The target is Ribonuclease 3 from Clostridia.

Target sequence: MLDQVMKALGYTFRDEALLRRALTHPSMGKNDNQRLEFLGDAVLQYLMSDALYQAHPDEREGALTHRRALLVCEAALSPIAKKLGLGEALIMDRGEELTGGREKPSVLCDTMEAVLAAVYLDGGMEAARGVVERCWPEEGEVSRPLQDAKGALQEVLQKDGGDAPTYEITGQSGPPHAPVFRATVYRYGKALAEGEGKTKKQAEQAAALAALQQIQNS

Starting minibinder: GSGSSSSDSPEEIREEGEKIVILFRSGAMTDFQAISTVADLLLPVLRGDDLAKAEQALENAEAFEEAFRESPYRSPVQRFVAELRQLVERLR

Modelled complex:
Amino acid sequence: MLDQVMKALGYTFRDEALLRRALTHPSMGKNDNQRLEFLGDAVLQYLMSDALYQAHPDEREGALTHRRALLVCEAALSPIAKKLGLGEALIMDRGEELTGGREKPSVLCDTMEAVLAAVYLDGGMEAARGVVERCWPEEGEVSRPLQDAKGALQEVLQKDGGDAPTYEITGQSGPPHAPVFRATVYRYGKALAEGEGKTKKQAEQAAALAALQQIQNS
Amino acid sequence: GSGSSSSDSPEEIREEGEKIVILFRSGAMTDFQAISTVADLLLPVLRGDDLAKAEQALENAEAFEEAFRESPYRSPVQRFVAELRQLVERLR
């Protein structure tokens, strides 16, 4: 378990007892991770503040604070901890285990902070920074590619095993120097929706978006 | 309006916000992608003093609150709503 966690973090501990303590849930009653969690919160706040400060030089502190909150909240930390295998590696009493402690978002979040503190104490701030850089999604990045409306519609419609939608430009209006195109999206020869745009491509995206909205409303 | 880059008018804010909701509900965005995109849309408005933009952004934020009801990021969206309400009140 410890070897798998160290591999997932990309960091090899000099003192493995630090990692074991970070993985010890408070239900064990002693040598638990609560003090490490306290320190880890501070380490994470610093590392995220530093990264955001460098990445957004023109933003005021209010915007930086909002962005940081999104990166350090339970919703952000819990999936990272789960991907790193921290739930499986947790040391907890039987009562906590039987109530689903390994899967609780709050427990996973606390453990992630405690593990980060352990890395900091064992390897220093640059080791902790390396873990954050490897394990946290960058702001604006995603666990899968961002899709446009046409791509999203194709995925929705192909879940049933059917054909991809097709598009036609079915109208044009407005003055010649500023045309407005109309596109219609079809499946199996039936019109699903229409959209407009200043380019043919934008009109097709609008049609796809309208089709998605109709599916969501049905 | 003012000469900002990605959402220069209340109408552009409305359109981008509607797109986010549709894409998020379709599964085209993860929860983190969606909240990050919401932040990119709303934070420039919160930094500014344009009442029309703030009123439109508040409408978008209220729609995001509904779309994120089952999301782990529901609370951050509720904070955006509260801050935009305060901004609108201050500018009126």

Nothing here has been measured: all structures and all effects on binding are a model's predictions.

Q: With the starting binder as the template, what does F32I do?

A: It is predicted to be deleterious. In helix 2, the binder's Phe32 rests against the target's Leu71 and Pro137, whereas the mutant cannot be placed with confidence. Isoleucine is also hydrophobic, but may lack the ring's reach and flat face.

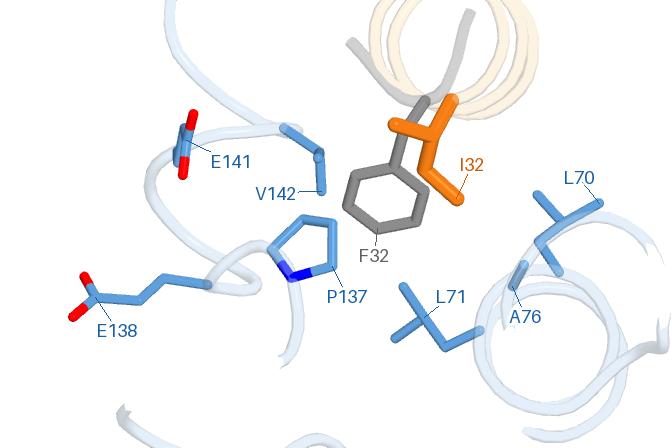
F32I near the target's Leu71 and Pro137, with the old side chain gray, the new one orange and target residues blue. Here and below, any dashes link polar atoms that lie close in one sampled model; some don't hold up in repeat predictions, and the text doesn't count them.

Q: How does T30D, in a binder loop, fare?

A: Predicted binding is much weaker. The binder's Thr30 has no lasting target contact and the mutant has no reliable pose, so contacts do not explain the loss.

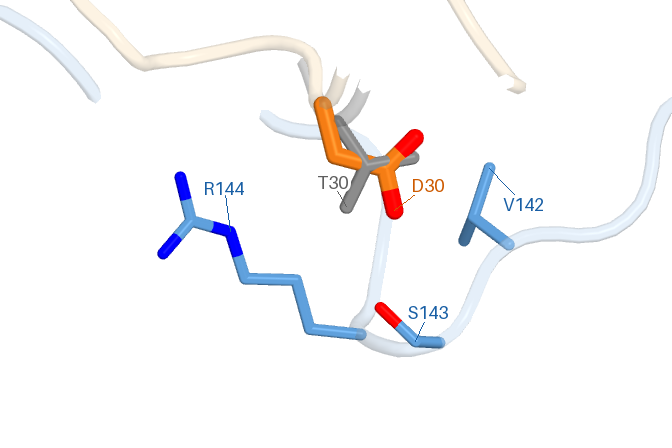
T30D laid onto the template's pose, near the target's Val142, Ser143 and Arg144.

Q: What happens with F32R?

A: A weaker binder is expected, and its placement is uncertain. Arginine brings a charge to where the binder's Phe32 meets the target's nonpolar Leu71 and Pro137. Together with F32I, this suggests a preference for an aromatic ring.

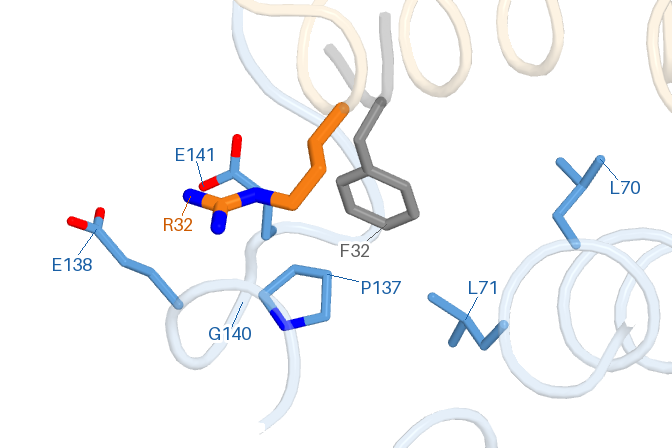
F32R beside the target's Leu71, Pro137 and Glu141.

Q: What is the effect of S36L/T37H, both in helix 2?

A: The pair is predicted to be highly beneficial, and this mutant becomes the template. Neither Ser36 nor Thr37 of the binder holds a steady contact. Leu36 now reaches the target's Leu71 and Arg144, while His37 lies against the target's Arg144 and Leu146 and hydrogen bonds to the Arg144 backbone. The larger side chains probably fill vacant space, though neither swap can be credited alone.

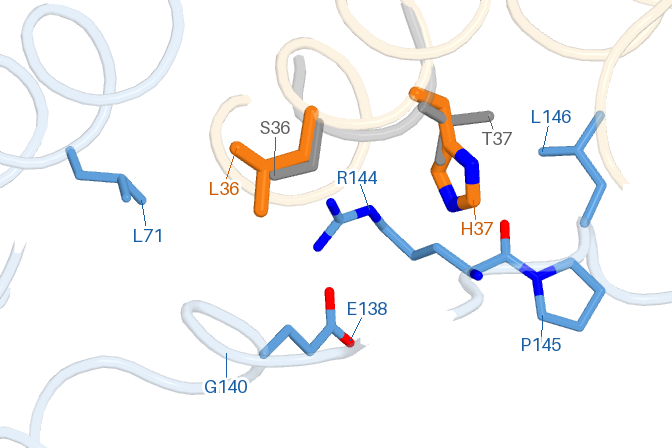
S36L/T37H with the target's Leu71, Arg144 and Leu146.

Q: How does S26W/Y73V compare with this template?

A: It is expected to be a far weaker binder, with no dependable pose. In the template, Ser26 of helix 1 touches the target's Leu212 and Ile215. The binder's loop residue Tyr73 covers the target's Leu70, Cys73 and Ala75 and hydrogen bonds to the Leu70 backbone. Tryptophan may crowd its site, and valine has no hydroxyl to offer; either could be responsible.

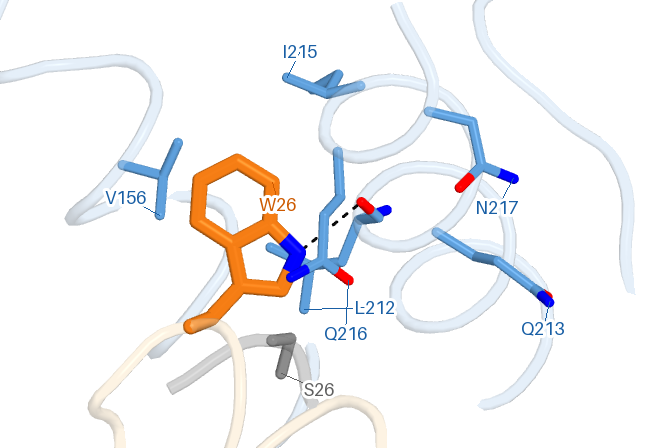
S26W near the target's Leu212, Ile215 and Gln216.

Q: What does F24S/H37N do?

A: It is predicted to be strongly deleterious, and the mutant's position is unresolved. The binder's Phe24, in helix 1, only grazes the target's Asn217, but might support the fold. Asparagine may be too small to reproduce the contacts of the binder's His37 with the target's Arg144 and Leu146. The two effects cannot be separated.

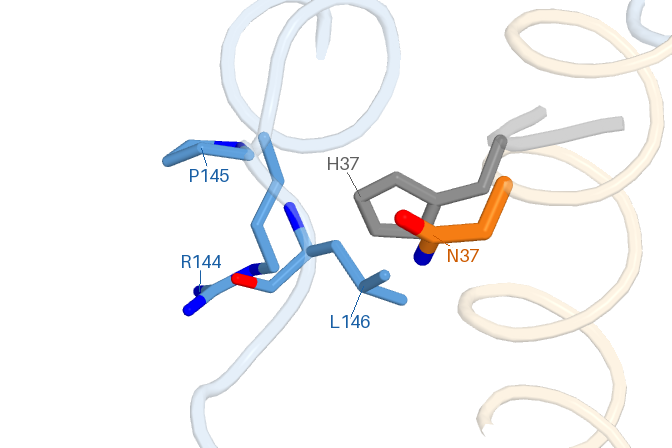
H37N beside the target's Arg144, Pro145 and Leu146.

Q: What about E16L, in helix 1?

A: Predicted binding is stronger, and the swap joins the template. The binder's Glu16 and its replacement both touch the target's Leu146. The partner is the same, but a nonpolar side chain probably suits it better than a carboxylate does.

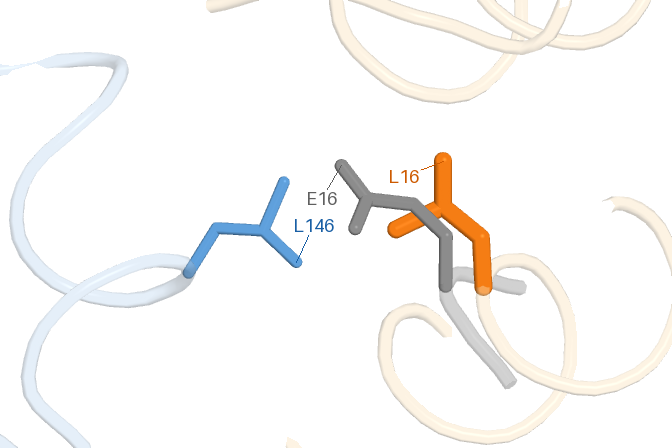
E16L next to the target's Leu146.

Q: How does K19G/L43R fare?

A: A much weaker binder is expected, and no trustworthy pose emerges. The binder's Lys19, in helix 1, lies along the target's Leu146 and Leu209 and hydrogen bonds to the Leu146 backbone. The binder's Leu43, in helix 2, meets the target's His66 and Arg67. Glycine removes a side chain and may loosen the helix, while arginine could be repelled by Arg67.

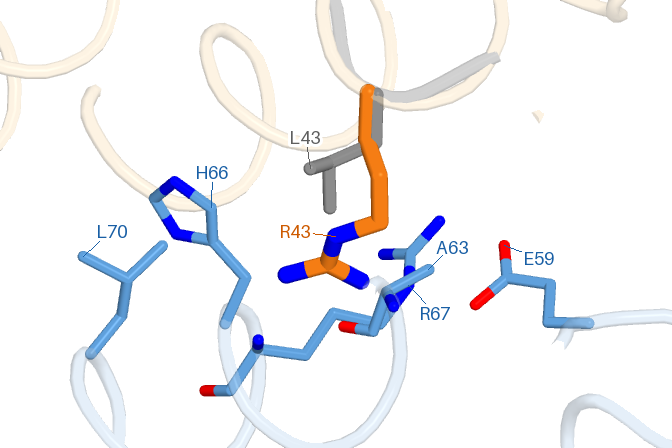
L43R laid onto the template's pose, near the target's Ala63, His66 and Arg67.

Q: What follows from D8L, in a binder loop?

A: The swap is predicted to be neutral and is not kept. Neither aspartate nor leucine makes steady contact with the target here, so the added hydrophobic surface apparently goes unused.

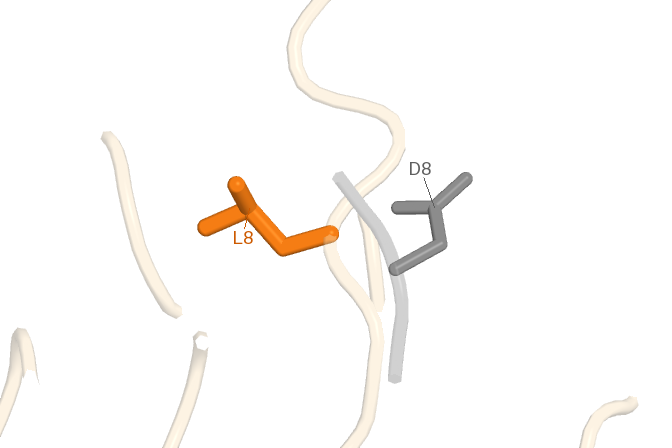
D8L, with no target residue close enough to draw.

Q: What does S26N/L43S do?

A: Predicted binding is far weaker. The binder's Asn26 keeps serine's contact with the target's Leu212 and adds a hydrogen bond to its backbone. However, the binder's Ser43 merely brushes the target's His66, where leucine covers both His66 and Arg67, and the binder's Glu83 loses its hydrogen bond to His66. That lost coverage is a plausible cause, although L43S is not tested alone.

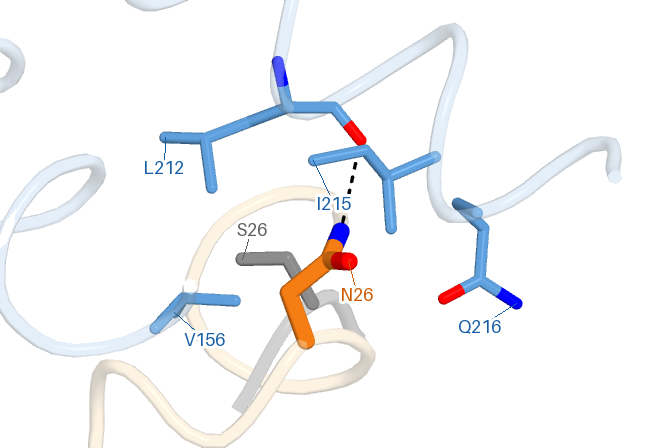
S26N with the target's Leu212 and Ile215.

Q: How does L23F, in helix 1, compare?

A: It is predicted to be highly deleterious. The binder's Leu23 touches the target's Leu146 and Leu209; phenylalanine keeps both and adds Ala149, Ala152 and Leu212. Yet the binder's Lys19 loses its hydrogen bond, and its Met29 parts from the target's Pro145 and Leu146. The ring seems to gain contacts at its neighbors' expense.

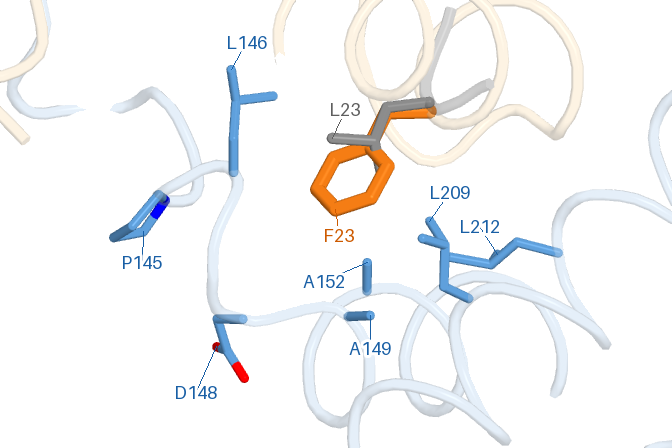
L23F among the target's Leu146, Ala149, Ala152, Leu209 and Leu212.

Q: What happens with I22A/R47E?

A: This mutant is expected to be a stronger binder and becomes the template. In helix 1, the binder's Ile22 touches the target's Leu209, Leu212 and Gln213, and alanine retains only Gln213. In helix 2, the binder's Arg47 touches the target's Gly62, whereas glutamate lies against Arg60 and Ala63 and forms backbone-mediated hydrogen bonds with Arg60. An acid may suit that arginine, but each swap's share is unknown.

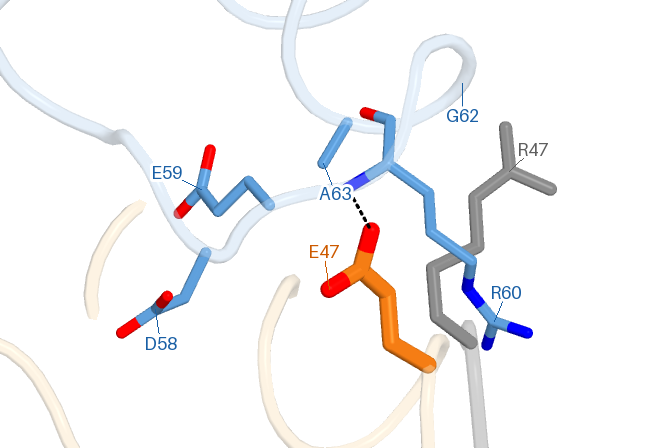
R47E near the target's Arg60, Gly62 and Ala63.

Q: What is the effect of M29F, in a binder loop?

A: Much weaker binding is predicted. The binder's Met29 sits against the target's Pro145 and Leu146; phenylalanine keeps Leu146 but trades Pro145 for Arg144. The binder's Arg25 also loses its backbone hydrogen bond with the target's Asn217. A rigid ring may fit less easily than flexible methionine.

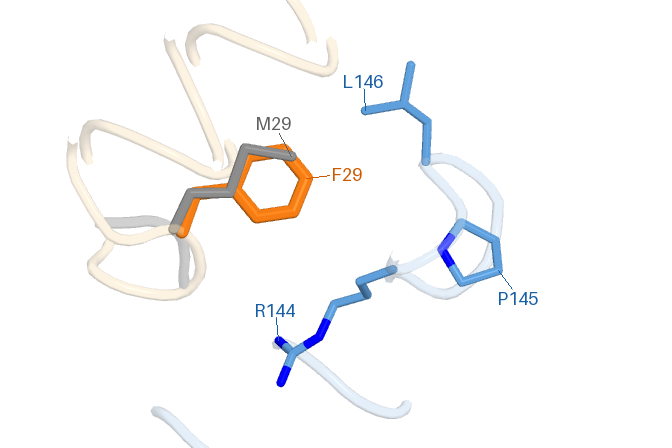
M29F beside the target's Arg144, Pro145 and Leu146.

Q: How does D40Q/F80N fare?

A: The pair is predicted to be strongly deleterious, leaving the binding pose in doubt. In helix 2, the binder's Asp40 forms a salt bridge with the target's Arg67, which uncharged glutamine cannot do. The binder's Phe80, in helix 4, scarcely reaches the target's His66, but may help hold the helices together.

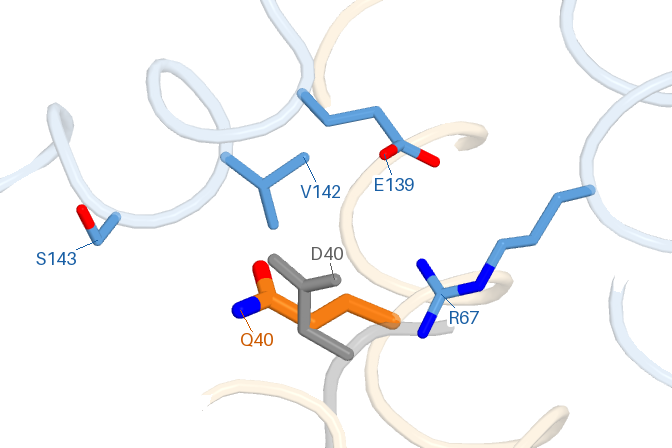
D40Q with the target's Arg67, Glu139 and Val142.

Q: What does D40N do?

A: Predicted binding is about the same, and the template keeps Asp40. Asparagine replaces the salt bridge to the target's Arg67 with a hydrogen bond. The charge thus seems dispensable, so the previous result more likely reflects glutamine's extra length, F80N, or both.

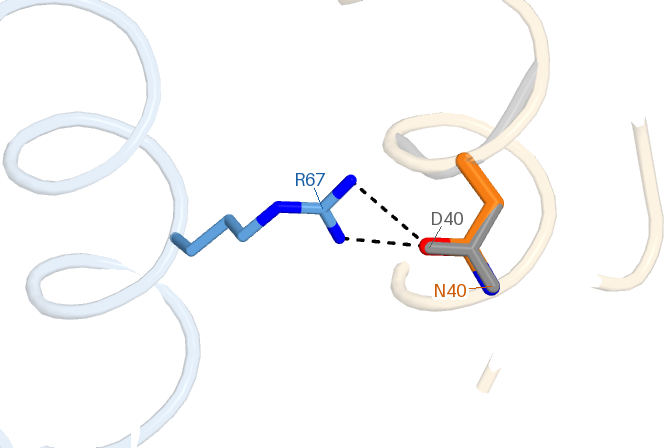
D40N next to the target's Arg67.

Q: What about G1S/K19W?

A: The mutant is expected to bind far more weakly. The binder's terminal Gly1 only skims the target's Ser143, and serine holds no steady contact. The binder's Trp19 keeps lysine's contacts with the target's Leu146 and Leu209 and adds Gln147, but lacks the hydrogen bond to the Leu146 backbone. That loss, or the added bulk, is a likelier cause than G1S, though neither swap is isolated.

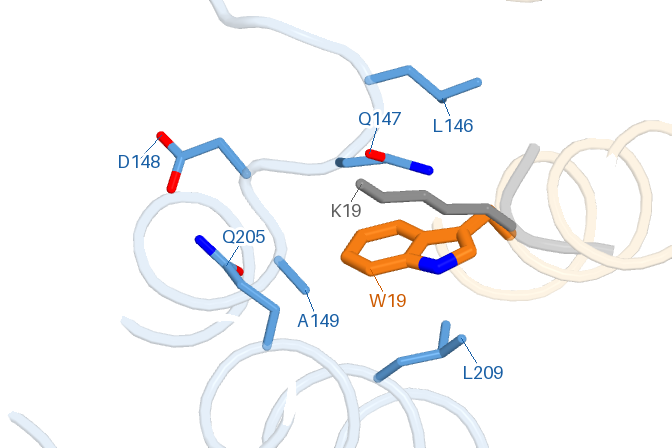
K19W near the target's Leu146, Gln147 and Leu209.

Q: How does L23E/S26M compare?

A: It is predicted to be highly deleterious. The template's Leu23 contacts the target's Pro145 and Leu146, and its Ser26 contacts the target's Leu212 and Ile215. Neither replacement holds a contact, the pose shifts, and the binder's Leu16 and Lys19 let go of the target's Leu146. A charge on this nonpolar patch, a longer side chain at position 26, or both may dislodge helix 1.

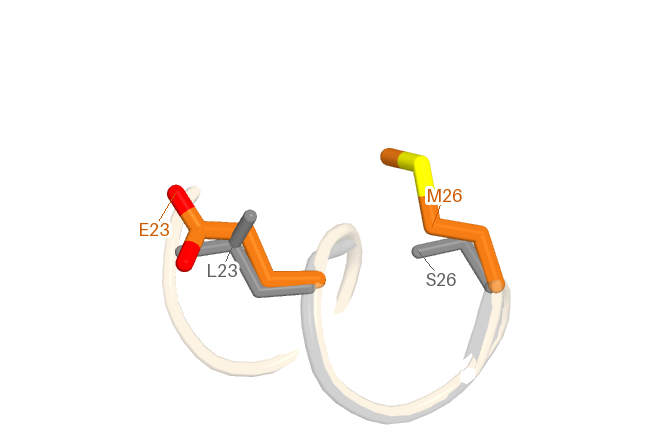
L23E/S26M, with the template laid onto the mutant's pose and no target residue close enough to draw.

The best design overall carries E16L/I22A/S36L/T37H/R47E. Its predicted binding is much stronger than the starting binder's, and its interface is modelled with confidence.

Final sequence: GSGSSSSDSPEEIRELGEKIVALFRSGAMTDFQAILHVADLLLPVLEGDDLAKAEQALENAEAFEEAFRESPYRSPVQRFVAELRQLVERLR

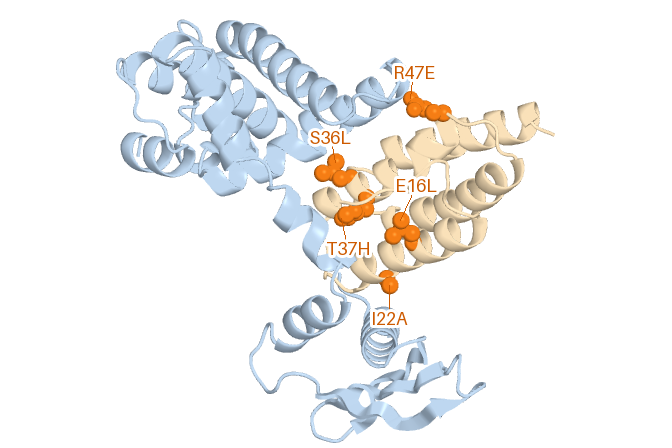
The final complex, with the target pale blue, the binder pale orange and side chains that differ from the start as orange spheres.

The predictions favor a binder that surrounds the target's Val142, Pro145 and Leu146 with closely fitting, largely nonpolar surfaces. The binder's Leu16, Leu23, Met29 and Leu36 supply these, while its Lys19 and His37 add hydrogen bonds to the target's backbone. Around the target's Leu70 and Leu71, the favored design keeps aromatic rings at Phe32 and Tyr73. Along the target's Arg60 to Arg67, it offers aspartate or asparagine at position 40, leucine at 43 and glutamate at 47, and it stays small at 22 and 26, facing the target's Leu212 and Gln213. The preferences at binder positions 16, 23, 29, 32 and 40 rest on single swaps; the others come from pairs and are less certain.

The predictions argue against phenylalanine at binder positions 23 and 29, aspartate at 30 and losing the ring at 32. More tentatively, they discourage replacing the binder's Lys19 or Leu43, or enlarging its Ser26. Extra bulk appears to help where it fills a gap, and to hurt where it disturbs its neighbors' contacts.